Engineer: The target is a putative pterin-4-alpha-carbinolamine dehydratase from Chlorobiales, or possibly one domain of it.

Its sequence is: MKTPLLSDSEIQQQLASLNGWTINGTVLEKKFSFVYKQGEPSPFMRGLFLVERIASLAEAADHHPDITLTYPAVTVQLTTHDSGGLTEKDFALAKRIDLIG

The starting design, a 93-residue minibinder, is: SRSTLEDLRLLLYGIASAIRESLLEFVRENKERPAPNPIVVPDREGEEVEIRVDSASFEVDGDVASVRIRHRGFVFEARKDGDRAEIRLSKRN

The predicted pose of the binder on its target:
Amino acid sequence: MKTPLLSDSEIQQQLASLNGWTINGTVLEKKFSFVYKQGEPSPFMRGLFLVERIASLAEAADHHPDITLTYPAVTVQLTTHDSGGLTEKDFALAKRIDLIG
Amino acid sequence: SRSTLEDLRLLLYGIASAIRESLLEFVRENKERPAPNPIVVPDREGEEVEIRVDSASFEVDGDVASVRIRHRGFVFEARKDGDRAEIRLSKRN
């Protein structure tokens, strides 16, 4: 059973409620950039912590992004491979990721 | 036995630590032997932990080091080329 693809209008509505996500073809993507701040963990460690938290959310949702850690940034890419595009699963996980804060 | 999520956390920390320390040295120490399994990485306390994975490969080409690990549907890929480093985590079911 495949999750239905979202229409273009549904995608735009969902995207408007997100912070900093873009669409590249059939992929919903966000880049999280870190800068050195005295008194905080290094950008390397902050990126690693983010990847760990996203992986935990993905396991709970049984829906997994591609995650790329390139010092000092984390890029998260979401799509629903079985459906061939963007579905409610992609946007639901993106919303939860935005709440990590 | 550890859950998949705990194994992922340990692999992420261990690979990320290797990138920070010297991925090239880590790969060179491992490429001249059969790919290690279990993989041994330090945890946050500095204790060595063993992680049995589905497969691992280590490659060195000049000063470029790369690692690919498959574990319970996850693919970890790490590459360091000079000052550029990348870790990619994906899952394919």

What is the site like?

Analyst: It combines a helical face, including target Phe44, Leu48, Glu52 and Glu59, with a strand edge from target Asp66 to Thr70. The binder lays helix 1 against that face and pairs strand 6 with that edge. All structures here are modeled, so every effect on binding is a prediction, not a measurement.

Engineer: What does E86V+R88Q do, in binder strand 6?

Analyst: It is predicted to be harmless, and the start remains the incumbent, our best design so far. Val86 keeps target Thr70 but lets go of Thr68. Gln88 trades arginine's salt bridge with target Asp66 for packing against Thr68, so that bridge appears dispensable in this combination.

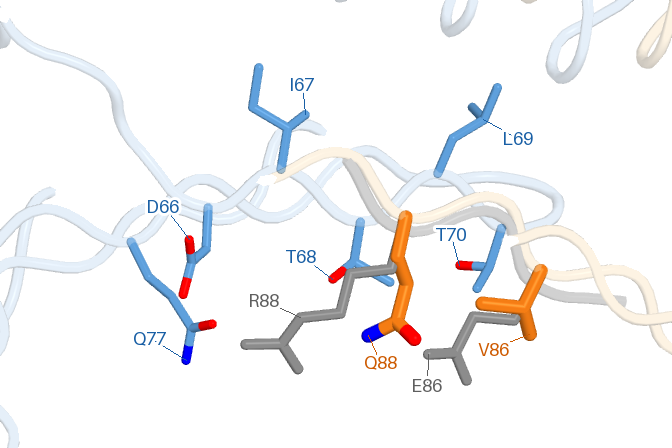
E86V+R88Q beside target Asp66, Thr68 and Thr70, with old side chains gray, new ones orange and target residues blue. The close-ups each come from a single predicted structure, whose polar contacts are dashed; the text goes by what most predictions agree on, which may be fewer bonds.

Engineer: And L5Q+A85V, in helix 1 and strand 6?

Analyst: This mutant is computed to be neutral and is not kept. Leu5 lies against target Ala55 and Ser56, whereas Gln5 meets target Glu59. Ala85 only grazes the target, while Val85 reaches target Phe44, without net benefit.

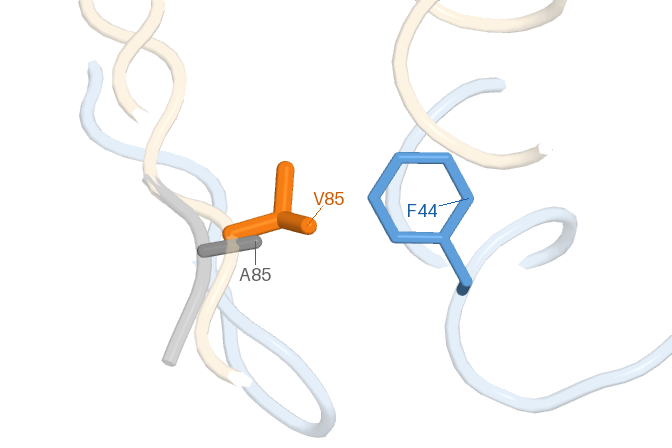
A85V beside target Phe44.

Engineer: What about L5M alone?

Analyst: It is predicted to be helpful and becomes the incumbent. Met5 keeps target Ala55 and exchanges Ser56 for Glu59. Glutamine also reaches target Glu59, so the advantage may come from combining that reach with a flexible, nonpolar chain.

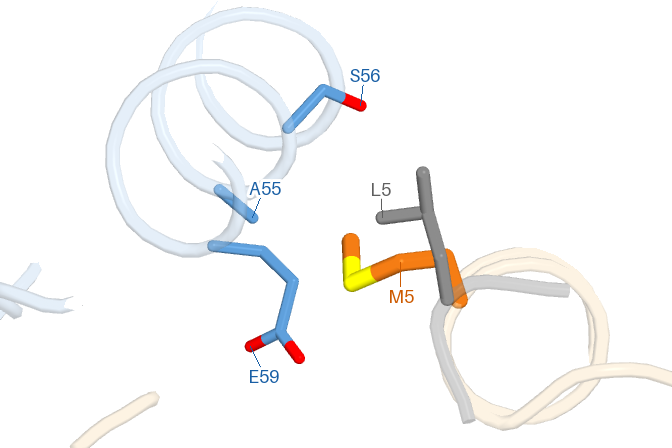
L5M beside target Ala55, Ser56 and Glu59.

Engineer: How does R20M+A85P fare, in helix 1 and strand 6?

Analyst: The pair is computed to be neutral, so the incumbent stays. Arg20 only brushes target Met45, whereas Met20 and Pro85 both settle against target Phe44. Binder Ala16 loses that ring, so the packing may simply be redistributed.

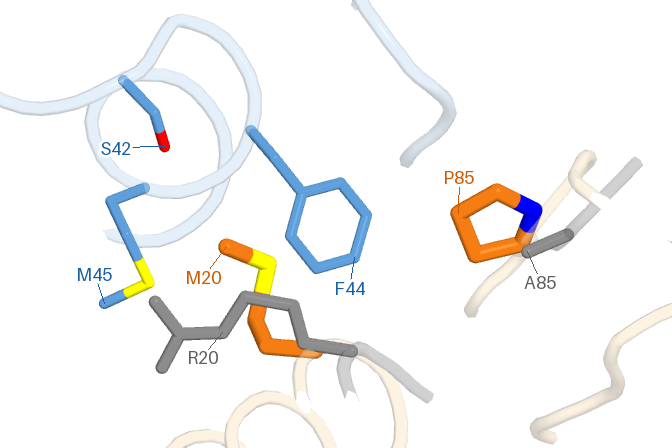
R20M+A85P near target Ser42, Phe44 and Met45.

Engineer: What about A35G+F74W, in a loop and strand 5?

Analyst: This is computed to be favorable, and both replacements join L5M in the incumbent. Phe74 rests against target His64. Trp74 keeps that contact, adds target Ala55 and Glu59, and hydrogen-bonds to the glutamate, using a ring NH that phenylalanine lacks. Binder position 35 has no lasting contact either way, making tryptophan the likelier cause, though no mutant separates the two.

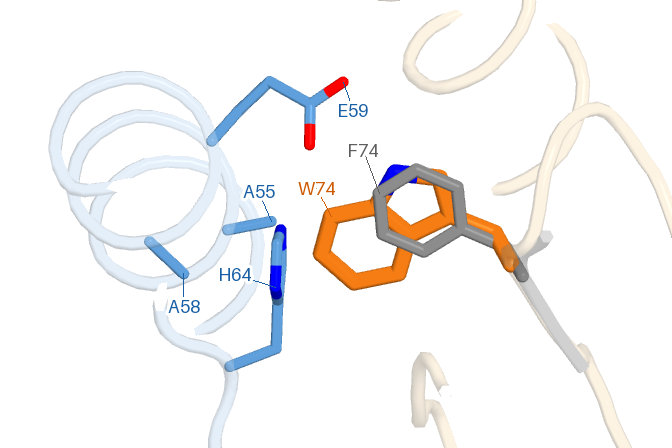
F74W among target Ala55, Ala58, Glu59 and His64.

Engineer: And R20V+L89E, in helix 1 and strand 6?

Analyst: It is predicted to be very harmful and is dropped. No reliable bound arrangement emerges, so the new contacts are unknown. In the incumbent, Arg20 is peripheral, while the Leu89 backbone hydrogen-bonds to target Ile67. A charge in those nonpolar surroundings could upset the strand pairing, but Val20 may contribute too.

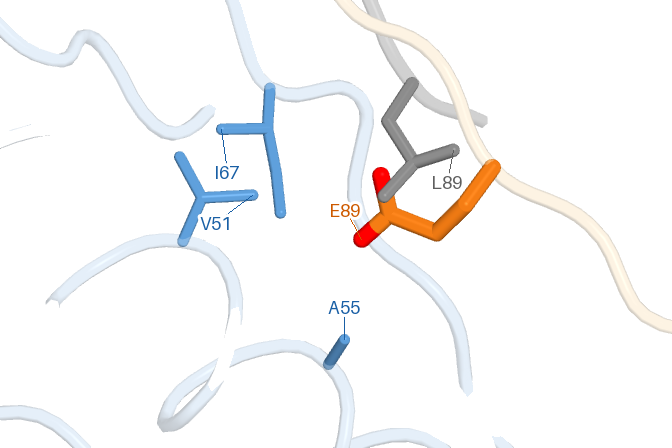
L89E with target Val51, Ala55 and Ile67.

Engineer: What does A85L do by itself?

Analyst: It is computed to be strongly unfavorable, so alanine stays. Ala85 skims target Leu69, Thr70 and Tyr71, while Leu85 presses against target Phe44. Valine and proline reach that ring in neutral mutants, so the contact does not explain the loss. Leucine may just be too large here.

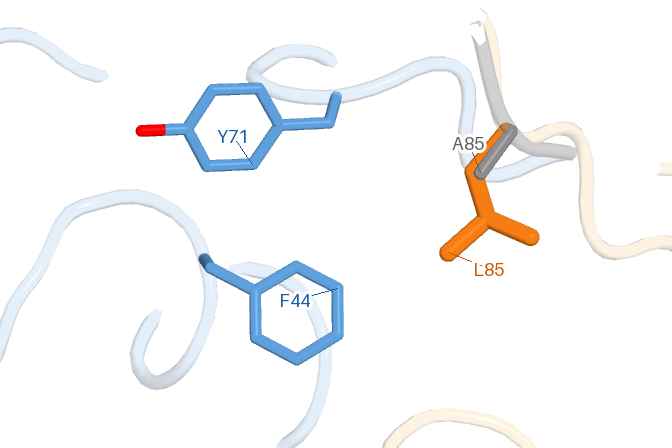
A85L near target Phe44 and Tyr71.

Engineer: How about R20E+A85P?

Analyst: It is predicted to be harmless, with no gain to carry forward. Where Arg20 makes only glancing contact, Glu20 hydrogen-bonds to target Ser42 and lies against Phe44 and Met45. Pro85 meets target Phe44 and Tyr71. Binder Arg9 and Tyr13 lose their polar bonds to target Glu52 while binder Arg44 gains one, so the changes may cancel.

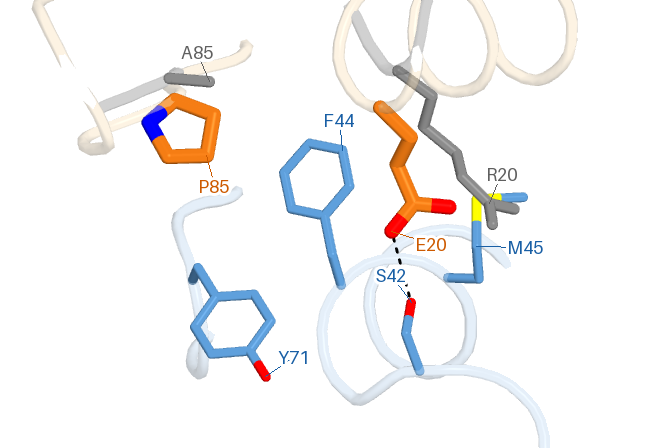
R20E+A85P with target Ser42, Phe44, Met45 and Tyr71.

Engineer: What happens with M5F+Y13M, both in helix 1?

Analyst: The mutant is computed to be unfavorable and is set aside. In the incumbent, Met5 touches target Ser56 and Glu59; Phe5 touches target Ala55 and Ser56. Tyr13 covers target Leu48, Phe49 and Glu52 and hydrogen-bonds to the last, whereas Met13 retains only Leu48. Losing the ring and hydroxyl is a plausible cost, but either replacement could be responsible.

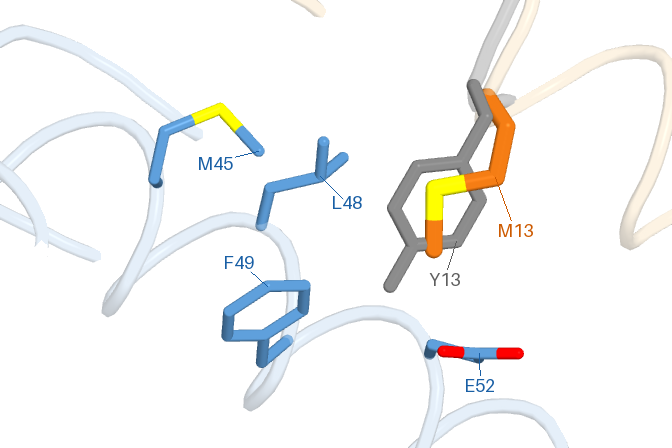
Y13M beside target Met45, Leu48, Phe49 and Glu52.

Engineer: And M5I+K91L, in helix 1 and strand 6?

Analyst: That pair is predicted to be very harmful, and the incumbent holds. Ile5 keeps methionine's partners. Leu91 stays against target His64 but cannot make lysine's salt bridge to target Glu59. The lost charge may matter, as may isoleucine's branching near the helix backbone.

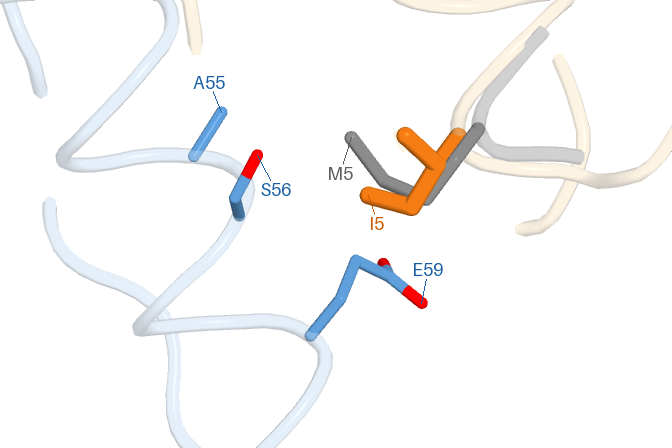
M5I beside target Ala55, Ser56 and Glu59.

Engineer: What about I19M, further along helix 1?

Analyst: It is predicted to be harmful and is not adopted. Ile19 rests on target Phe44, while Met19 finds no stable partner. The stiffer isoleucine probably holds its nonpolar surface against the ring more steadily.

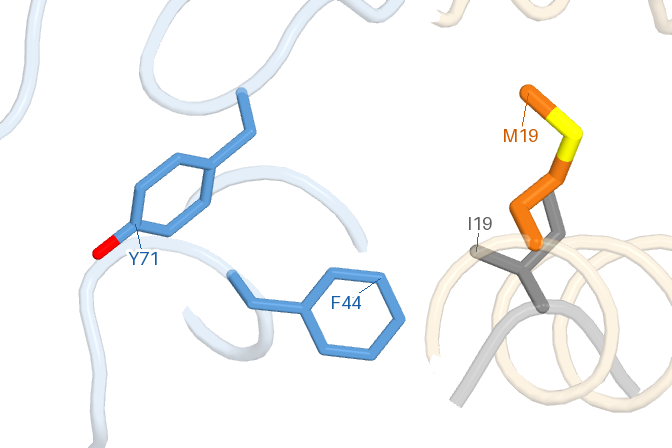
I19M near target Phe44 and Tyr71.

Engineer: How does L12E fare, in the middle of that helix?

Analyst: It is computed to be strongly unfavorable, so leucine stays. Leu12 nestles against target Leu48, Val51 and Glu52. Glu12 keeps only the leucine contact and brings a negative charge near target Glu52, which also loses its hydrogen bond from binder Tyr13. Repulsion and lost hydrophobic packing likely act together.

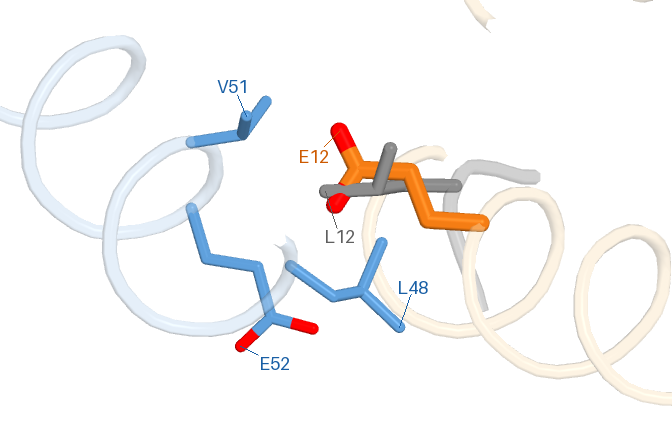
L12E among target Leu48, Val51 and Glu52.

Engineer: What does M5F+K91R do?

Analyst: This mutant is predicted to be harmful and is dropped. Arg91 preserves lysine's contacts with target Glu59 and His64, and Phe5 adds target Ala55, so the local contacts offer no explanation. Elsewhere, binder Leu12 and Tyr13 lose some interactions with target Glu52. Both Phe5 mutants fall behind, suggesting the ring disturbs helix 1, though neither isolates it.

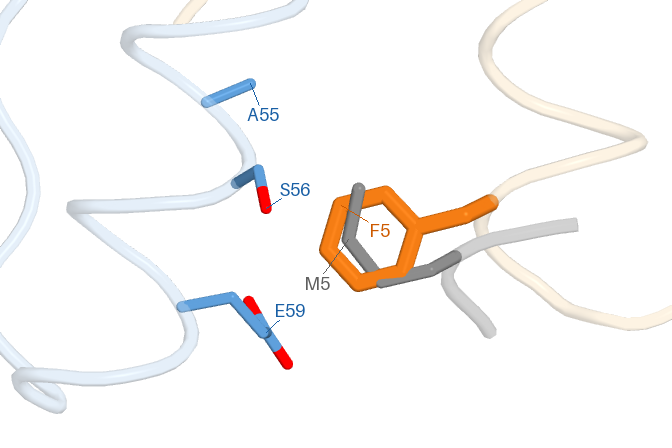
M5F beside target Ala55, Ser56 and Glu59.

Engineer: And Y13Q+R88W?

Analyst: Together they are computed to be strongly unfavorable, and neither is kept. Gln13 still hydrogen-bonds to target Glu52 but lacks tyrosine's packing. Trp88 leaves target Asp66 for Thr68, and binder Arg9 loses its salt bridge to target Glu52. With both helix and strand affected, the cost cannot be assigned to one replacement.

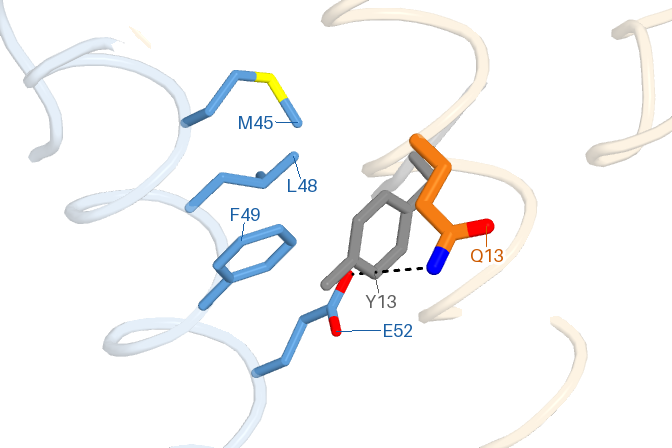
Y13Q beside target Met45, Leu48, Phe49 and Glu52.

Engineer: What about R88L on its own?

Analyst: It is predicted to be harmful, so arginine stays. Leu88 gives up the salt bridge to target Asp66 and scarcely reaches target Ile67 and Thr68, while contacts along helix 1 also shift. The harmless Gln88 mutant lacks that bridge too, so the problem may be losing it without gaining useful packing in return.

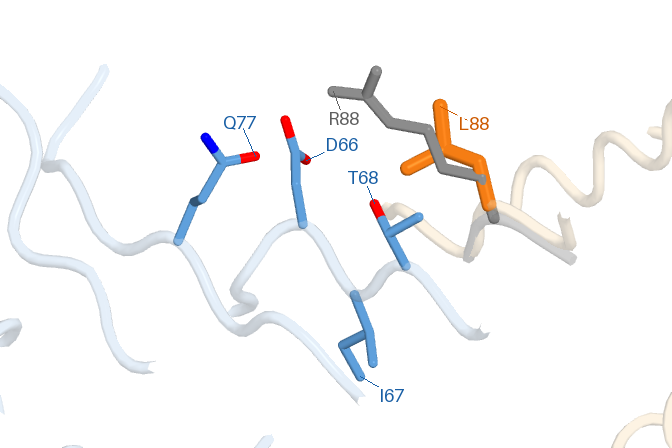
R88L near target Asp66, Ile67, Thr68 and Gln77.

Engineer: And E86S, on the same strand?

Analyst: It is computed to be neutral, leaving the incumbent in place. Glu86 lies across target Thr68 and Thr70, while the short Ser86 hardly meets that strand. Together with the Val86 mutant, this suggests the side chain contributes little.

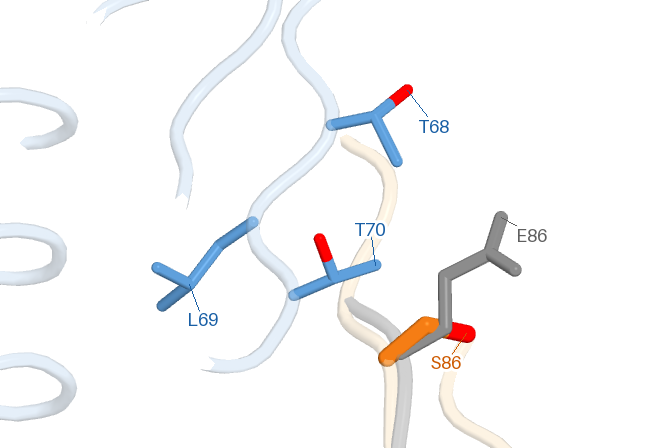
E86S beside target Thr68, Leu69 and Thr70.

Engineer: Which design is best overall?

Analyst: The one carrying L5M+A35G+F74W. It is computed to be far more favorable than the start, and its interface is modeled with confidence.

Its sequence is: SRSTMEDLRLLLYGIASAIRESLLEFVRENKERPGPNPIVVPDREGEEVEIRVDSASFEVDGDVASVRIRHRGWVFEARKDGDRAEIRLSKRN

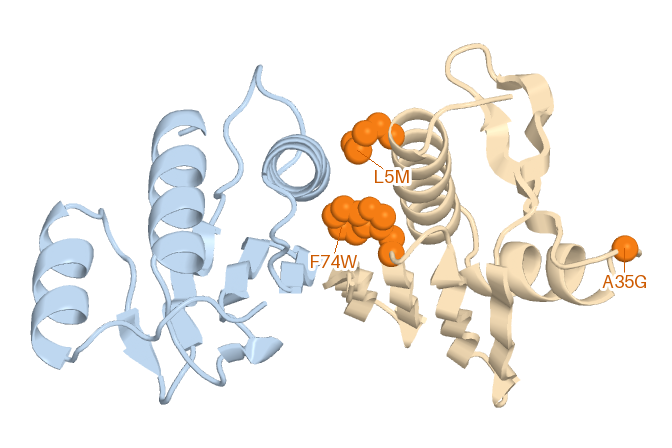
The final complex, with the target pale blue, the binder pale orange and the side chains changed by L5M+A35G+F74W as orange spheres.

Engineer: So what does this target want from a binder?

Analyst: The predictions favor a largely hydrophobic helix face, with binder Leu12, Tyr13, Ala16 and Ile19 covering target Phe44, Leu48, Phe49 and Val51. Binder Arg9 and the Tyr13 hydroxyl supply polar partners for target Glu52. Around target Glu59, they favor a flexible methionine at binder position 5, probably tryptophan at 74, and possibly a positive charge at 91. Along the strand edge, binder Ile87 and Leu89 pair through their backbones with target Leu69 and Ile67, while binder Arg88 and Arg92 meet target Asp66.

Binder position 86 appears tolerant, and position 20 accepts methionine or glutamate alongside Pro85. The predictions disfavor glutamate at binder position 12 and probably 89, leucine at 85 or 88, and methionine at 19. Less certainly, since the evidence comes from paired replacements, they argue against phenylalanine or isoleucine at position 5 and against giving up the Tyr13 ring.